An aspartate on a helix of the target, a DUF3277 family protein from Colwelliaceae, sits in the middle of the site considered here. Other acidic residues surround it, and farther along the helix the surface gives way to alanines, a valine and a glutamine. The binder is a nanobody (VHH) of 120 residues. All structures and binding effects described here are predicted by computation, and none is an experimental observation.

Target sequence: MKITTSFGLINIISANIAEIIVNEDVEITLEIVDEYDAVMAQTFPGNYAILVNKINNYRYAFEALLTIASAENQKATAIISYGIESEQQTTDLKTVRRIDNLNMKEFSGLNLGRASAIKWLNEQLTIINSSETVT

Starting nanobody: EVQLVESGGGVVQPGGSLRLSCAASGFTSGVSVMYWYRQAAGIERELIARIRWDDIIDYVDSVKGRFTISRDNSENTMYLQMNSLRAEDTGLYYCAKLEISENLTVKDIWGQGTLVTVSS

The predicted pose of the binder on its target:
Amino acid sequence: MKITTSFGLINIISANIAEIIVNEDVEITLEIVDEYDAVMAQTFPGNYAILVNKINNYRYAFEALLTIASAENQKATAIISYGIESEQQTTDLKTVRRIDNLNMKEFSGLNLGRASAIKWLNEQLTIINSSETVT
Amino acid sequence: EVQLVESGGGVVQPGGSLRLSCAASGFTSGVSVMYWYRQAAGIERELIARIRWDDIIDYVDSVKGRFTISRDNSENTMYLQMNSLRAEDTGLYYCAKLEISENLTVKDIWGQGTLVTVSS
Repeated sequence: MKITTSFGLINIISANIAEIIVNEDVEITLEIVDEYDAVMAQTFPGNYAILVNKINNYRYAFEALLTIASAENQKATAIISYGIESEQQTTDLKTVRRIDNLNMKEFSGLNLGRASAIKWLNEQLTIINSSETVT
Repeated sequence: EVQLVESGGGVVQPGGSLRLSCAASGFTSGVSVMYWYRQAAGIERELIARIRWDDIIDYVDSVKGRFTISRDNSENTMYLQMNSLRAEDTGLYYCAKLEISENLTVKDIWGQGTLVTVSS
């Protein structure tokens, strides 16, 4: 299922994983972070993970940079990058957000990264759901 | 159909206080974000405060410590307590709500605004 938003596309790829594609030249504002988080909260009743496919160039407003990936139920984020500038953007985010210990891993879109990213996201959700649902 | 109605605007002296209300009527979802914006003459509309369904609250720097956003636990009214008002706080104050439709389409819903005038 694909969800059209003001900033791009949210592609539901499994019961608890979505792929995010931000449109070219978008500035991610605090209001866009809120839109994204609200759609995800309404779409997934429990823990979820995302794959951010950075095929387009976009940027963060500073306030959005401070708040992105803060939703309690967003448990893992895989980044698909296609070049050094995309990688630098991810590094800058991690540096600004270092105290938040974001569960975030980068994969190359040029070398089977999407399949690896989805595998990693499933592993993270399995680990986290096991620790929360002890029988 | 969801509608937003602001109230509580008026004229106050510098250093005074006002409490704005934003009542939502009609059907609402359980996941929402509510905002206060203001617009002074000749200036773009500015986000000044927001409150999310998960109780995350944020303010623009110029109002931190003076303005407090809150929400009634009966769920359909948001407030903005404005203290230590200054002349530069004069403007038209809007509430806005992020609403998600049944097909997961996101809509912004706006009130018509309430005027706040701070003058000596």

Residues are numbered sequentially along each chain, without an antibody numbering scheme, which makes the central aspartate target D34. Each step makes one replacement in the nanobody and compares the variant with the reference, meaning the best design so far. The starting nanobody is the first reference.

## Step 1: I100V

I100, in CDR3, rests against target A38 and Q42. Replacing it with valine keeps a branched, nonpolar side chain and removes one carbon. The variant ranks far better and becomes the reference.

V100 still meets A38 and Q42 and now also touches target V39. A smaller residue can gain a neighbor if it sits more snugly, and the likely explanation is that valine settles against this stretch of helix where isoleucine is a little too large.

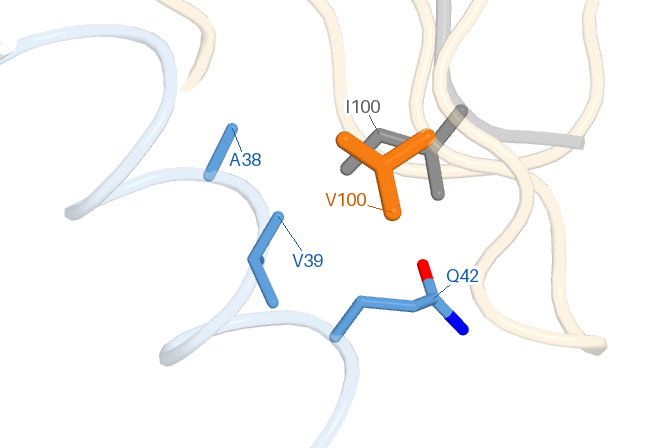
I100V beside target A38, V39 and Q42, with the old side chain in gray, the new one in orange and target residues in blue. In every panel, a dashed line is a polar contact in that particular model; the text counts only contacts that most of the models share.

## Step 2: V100H

Histidine brings a polar ring to the place where V100 contacts target A38, V39 and Q42. This replacement is expected to reduce affinity sharply, so valine stays.

The variant has no reliably predicted binding arrangement, which leaves its contacts unknown. Histidine is probably too bulky and too polar for a close fit against alanine and valine.

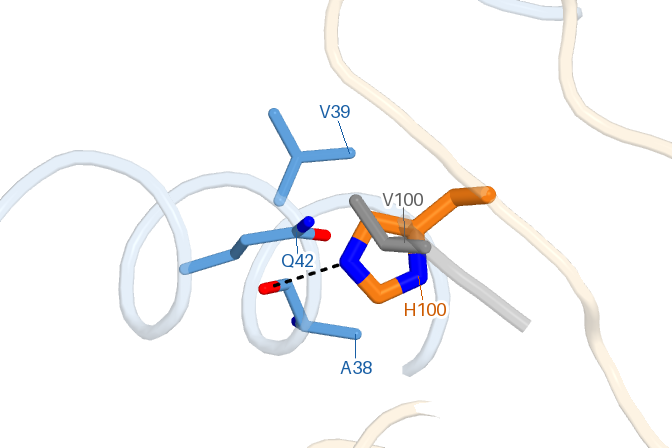
V100H with target A38, V39 and Q42.

## Step 3: S101N

The next CDR3 residue, S101, only grazes target Q42. With asparagine in its place, the design ranks about the same, and the reference is unchanged.

N101 remains on the fringe of Q42, apparently with little to gain from its amide. Elsewhere, binder L98 loses its contact with target D34, at no evident cost.

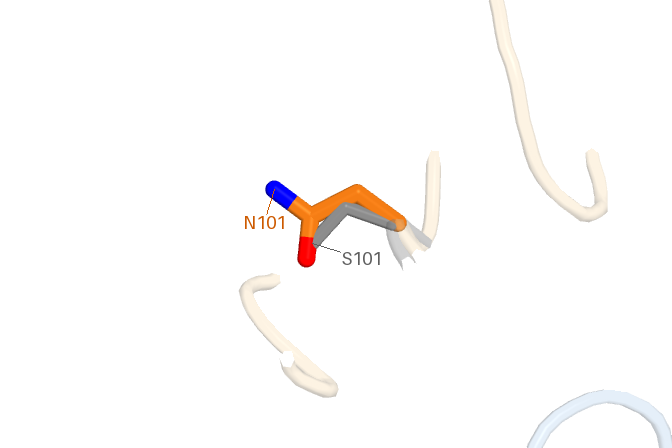
S101N, with no target residue near enough to be drawn.

## Step 4: R50I

R50, in CDR2, lies against target L30 and D34 and forms a salt bridge with the aspartate. Isoleucine here is expected to hurt badly, and the reference keeps its arginine.

No dependable model of the complex emerges. Arginine offers both a hydrocarbon stem, suited to a leucine neighbor, and a positive tip, suited to a carboxylate. Isoleucine has neither the charge nor the reach, which plausibly accounts for the loss.

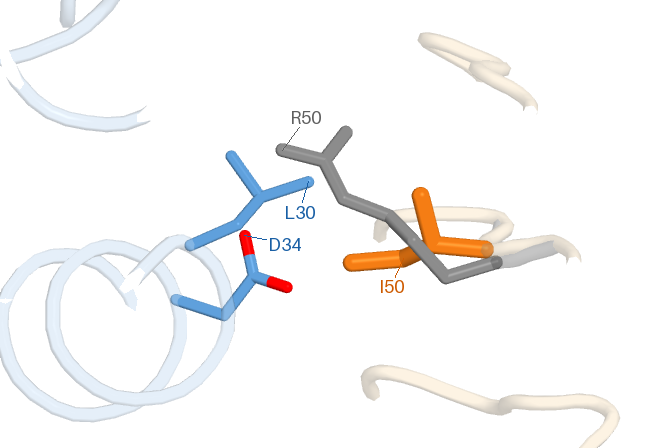
R50I laid onto the earlier design's pose, with target L30 and D34.

## Step 5: W53V

The large ring of W53, also in CDR2, covers target D37, A38 and A41. Exchanging it for valine gives a design that ranks far worse and is set aside.

The variant cannot be placed on the target with confidence. Alanines leave a low, nonpolar patch on a helix, and a broad indole ring can lie across such a patch. Valine presumably covers too little of it.

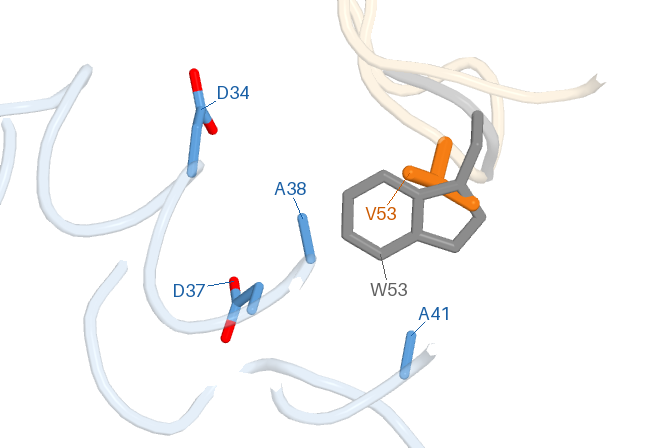
W53V superimposed on the earlier design's pose, with target D34, D37, A38 and A41.

## Step 6: W53I

Isoleucine, a carbon larger than valine, now replaces the same tryptophan over target D37, A38 and A41. A large reduction in affinity is expected, and W53 is retained.

Again the bound geometry is uncertain. Taken together, the two replacements suggest that hydrophobicity alone is insufficient at this position and that the size or flatness of the ring matters.

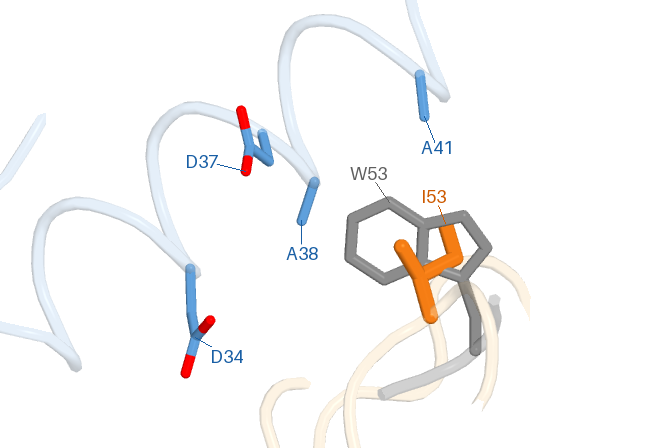
W53I overlaid on the earlier design's pose, with target D34, D37, A38 and A41.

## Step 7: R52L

Binder R52 lies along target D34 and D37 and makes salt bridges with both. When leucine takes its place, the design ranks far below the reference, which stays as it is.

The prediction does not settle on a trustworthy complex. The aspartates are about one helical turn apart, close enough to share the guanidinium group of an arginine. Leucine would probably leave them facing a nonpolar group with nothing to balance their charge from this position.

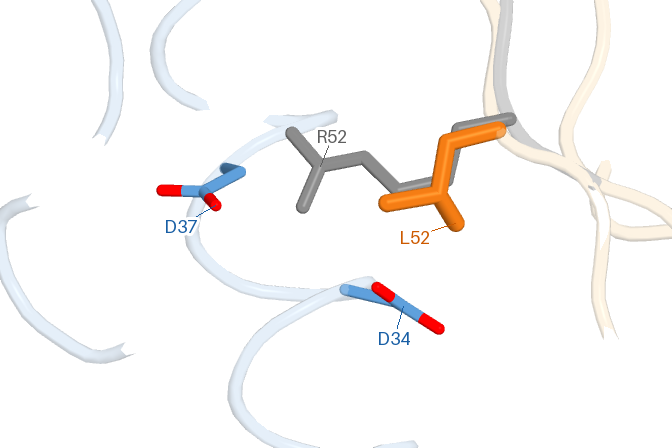
R52L placed on the earlier design's pose, with target D34 and D37.

## Step 8: L98I

In the reference, L98 of CDR3 touches target D34 and E35. Isoleucine has the same atoms but branches closer to the backbone. The replacement is expected to hurt and is not kept.

I98 holds on to E35 but no longer reaches D34. That contact also disappears in step 3 without a penalty, so its loss is an incomplete explanation. The different branching may simply fit this space less well.

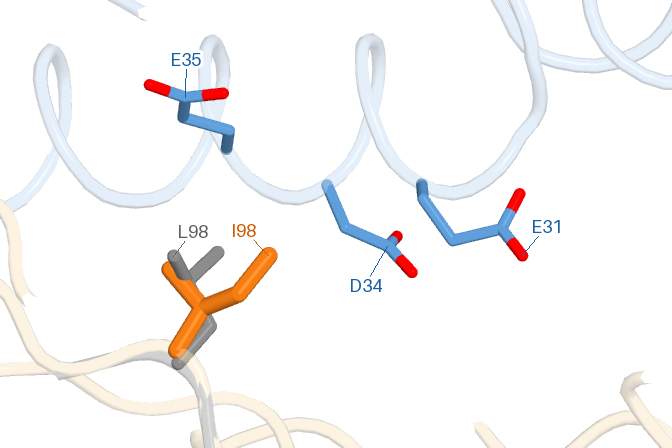
L98I with target E31, D34 and E35.

## Step 9: V106W

V106, toward the end of CDR3, leans on target E35. Enlarging it to tryptophan is expected to reduce affinity greatly, so the reference retains valine.

The modelled placement is too uncertain to assign new contacts. Crowding is a reasonable guess, since an indole needs much more room than valine and could push the loop away from the target.

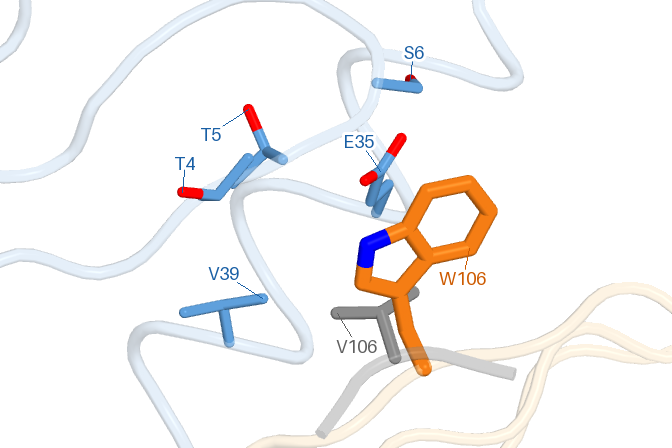
V106W with target T4, T5, S6, E35 and V39.

## Step 10: L98Q

Glutamine puts a polar amide where L98 meets target D34 and E35. This variant ranks far worse, and leucine remains.

Q98 contacts E35 and forms a hydrogen bond to its backbone. The surrounding interface also shifts. The backbones of binder V100 and S101 gain hydrogen bonds to target Q42, while binder V31 loses its own backbone bond to Q42 and its contact with target A41. Binder Y35 no longer packs against target D34.

New hydrogen bonds evidently do not guarantee a better design. A buried amide must give up its bonds to water, and here packing is lost as well. With step 8, this suggests that the position favors both the shape and the nonpolar character of leucine.

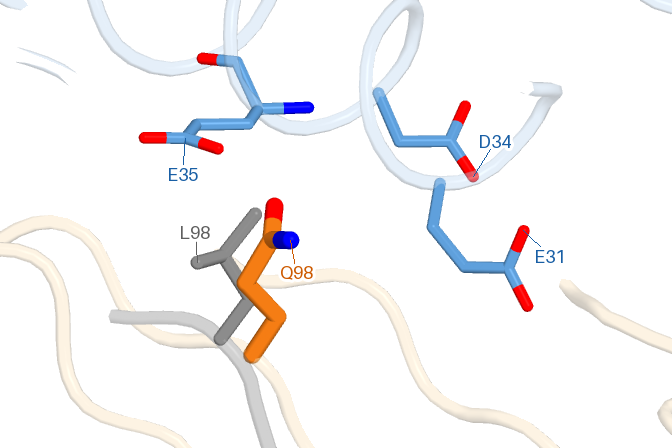
L98Q with target E31, D34 and E35.

## Step 11: D58Y

D58, in CDR2, has no consistent contact with the target. Its replacement by tyrosine is expected to enhance affinity, and this variant, which also carries V100, becomes the reference.

Y58 reaches target L30 and E63. Binder R50 gives up its packing against target D34 but keeps the salt bridge. The gain probably comes from the ring covering surface that aspartate cannot reach. Removing a negative charge near an acidic target may also contribute, and this replacement cannot separate the two effects.

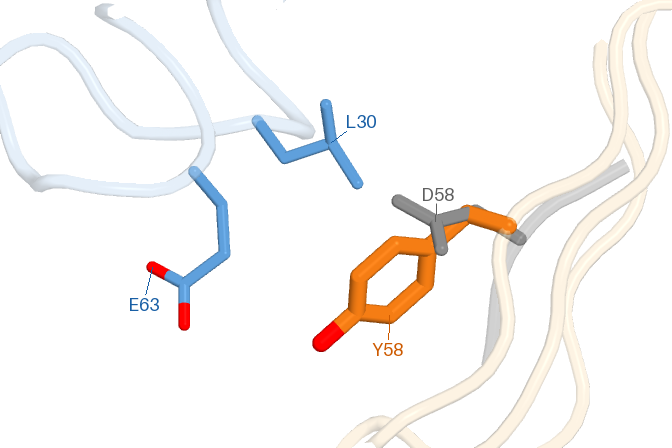
D58Y with target L30 and E63.

## Step 12: E102P

E102, in CDR3, makes only glancing contact with target Q42. Proline removes its charge and restricts the backbone. Little change in affinity is expected, and the replacement is not carried forward.

P102 is just as marginal a neighbor of Q42. The loop seems to accommodate proline without benefiting from it.

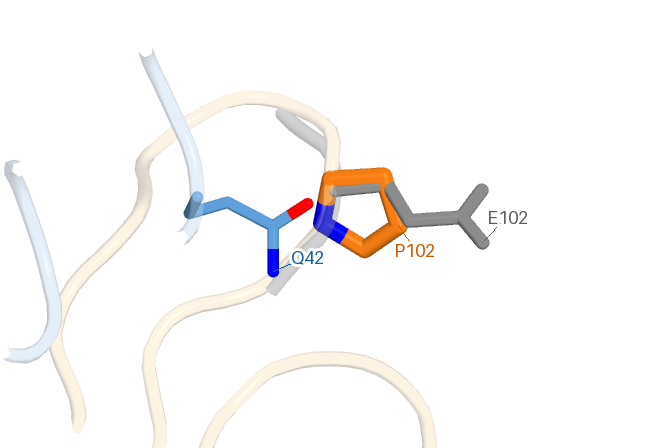
E102P with target Q42.

## Step 13: Y35G

Binder Y35, in CDR1, presses against target E31 and D34 and forms a hydrogen bond with D34. Glycine removes the side chain altogether. The result ranks far worse, so tyrosine stays.

No convincing bound structure is predicted. Losing the ring and its hydroxyl would leave a gap beside the central aspartate, and glycine may also loosen the nanobody's own structure. Either could contribute.

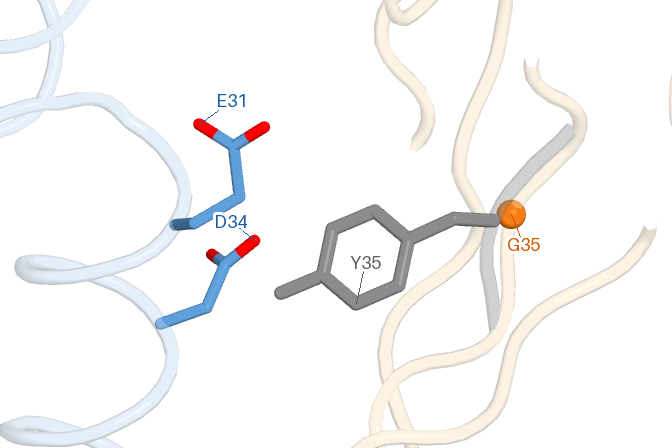
Y35G laid over the earlier design's pose, with target E31 and D34.

## Step 14: M34N

Binder M34 is next to Y35 in sequence but makes no lasting contact with the target. Asparagine here is expected neither to help nor to hurt appreciably, and the reference keeps methionine.

N34 does not engage the target either. Target Q42 trades its hydrogen bond with the backbone of binder V31 for bonds with the backbones of binder V100 and S101, apparently an even exchange. Adjacent side chains in a strand point in opposite directions, which may explain why this position responds so differently from its neighbor.

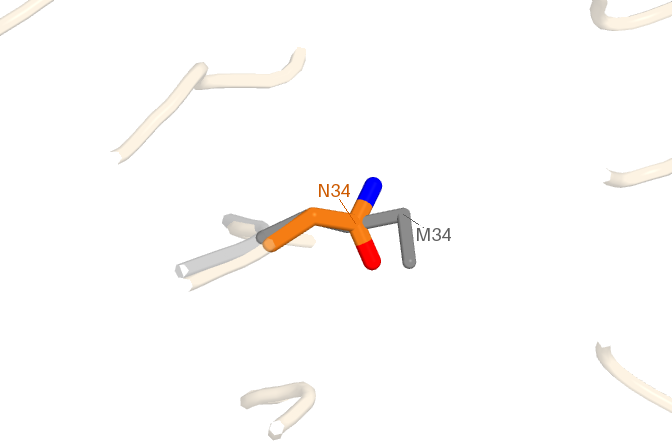
M34N, with no target residue close enough to appear.

## Step 15: E102I

Isoleucine, branched and nonpolar, replaces E102 where it brushes target Q42. The ranking hardly moves, and glutamate is retained.

I102 likewise only skims Q42. Since both proline and isoleucine remove the negative charge without benefit, this side chain probably lies too far from the acidic patch for its charge to matter.

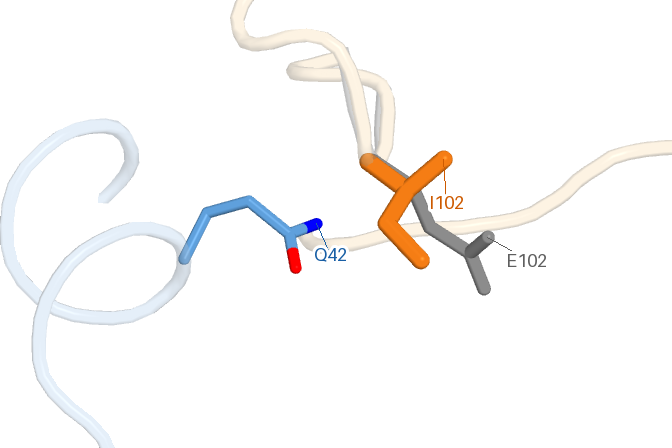
E102I with target Q42.

## Step 16: S101N

Asparagine again replaces S101 at the edge of target Q42, this time in a reference that contains Y58. The variant ranks about level with that reference and is not adopted.

Contact between N101 and Q42 remains slight. The agreement with step 3 suggests that the change in CDR2 has little bearing on this part of CDR3.

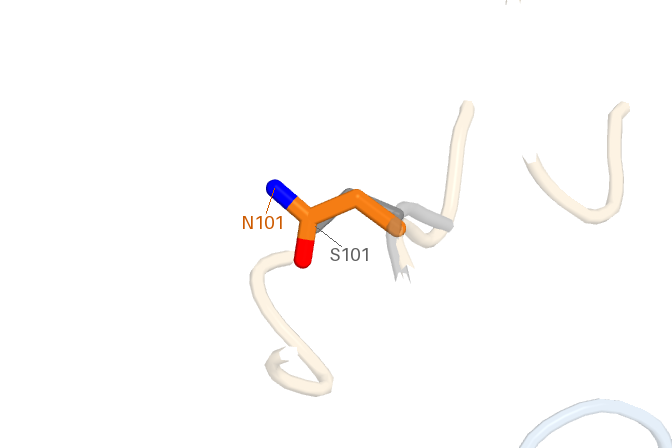
S101N, with no target residue within drawing range.

## Step 17: V100W

Tryptophan takes the place of V100 against target A38, V39 and Q42. It is expected to hurt severely, and valine is kept.

The variant's position on the target cannot be established reliably. Isoleucine, histidine and tryptophan differ in chemistry, but all are larger than valine and all rank far below it. Limited space is the simplest inference that fits them all.

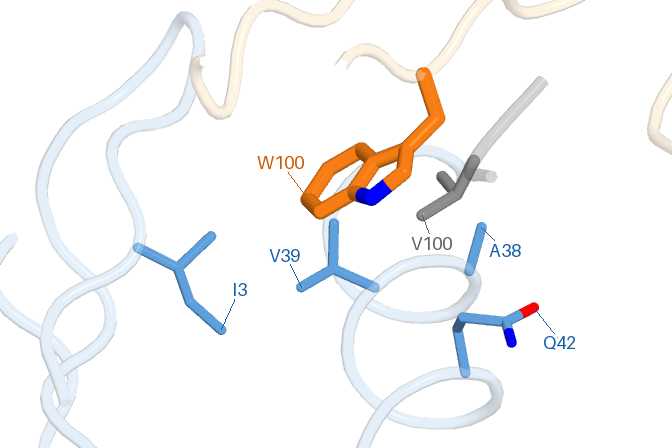
V100W with target I3, A38, V39 and Q42.

## Step 18: S101E

Glutamate introduces a negative charge at S101, which scarcely reaches target Q42. Expected affinity is essentially unchanged, and the reference stands.

E101 has the same faint contact with Q42. The tolerance for both asparagine and glutamate suggests a side chain that faces mostly solvent.

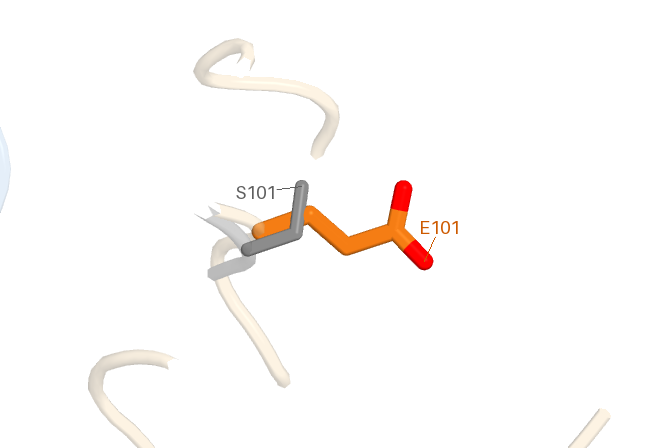
S101E, with no target residue near enough to be shown.

## The resulting design

The best design overall is I100V/D58Y, the reference since step 11. It ranks far better than the starting nanobody, and its interface is predicted with confidence.

Final nanobody: EVQLVESGGGVVQPGGSLRLSCAASGFTSGVSVMYWYRQAAGIERELIARIRWDDIIYYVDSVKGRFTISRDNSENTMYLQMNSLRAEDTGLYYCAKLEVSENLTVKDIWGQGTLVTVSS

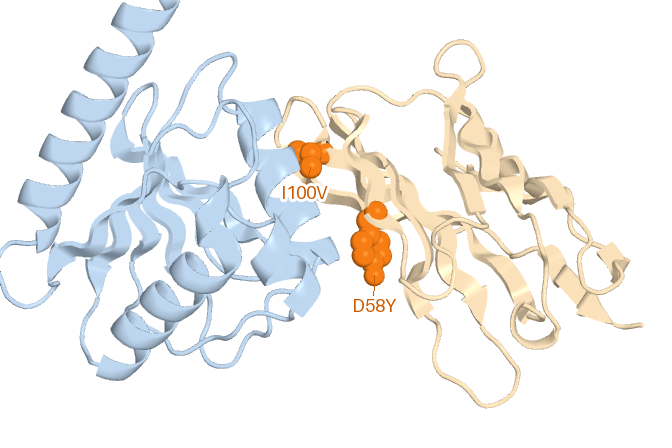
The whole final complex, with the target in pale blue, the binder in pale orange and the side chains that differ from the start as orange spheres.

## What this target wants from a binder

Around the acidic part of the target helix, the predictions favor long, positively charged side chains and hydrogen bond donors. Binder R50 and R52 pair with target D34, R52 also pairs with target D37, and binder Y35 adds a ring and a hydrogen bond to D34. Binder Y37 bonds to target E31 and binder V33 touches D34, although neither is tested by a replacement.

Elsewhere the predictions favor packing residues of well-matched size. On the binder, that means a broad tryptophan at 53 over target A38 and A41, a compact valine at 100 against target A38, V39 and Q42, and leucine at 98 and valine at 106 beside target E35. Tyrosine at 58 extends the interface across target L30 and E63. Binder V31 lies against target A38, A41 and Q42, and binder L104 against target M1, I3, Q42 and T43, but their preferences remain untested.

The changes to avoid, according to these predictions, are exchanging the arginines for aliphatic residues, stripping the rings from binder positions 35 and 53, adding bulk at 100 or 106, and altering the branching or polarity at 98. Binder positions 34, 101 and 102 tolerate the replacements tried, with no predicted gain from any of them.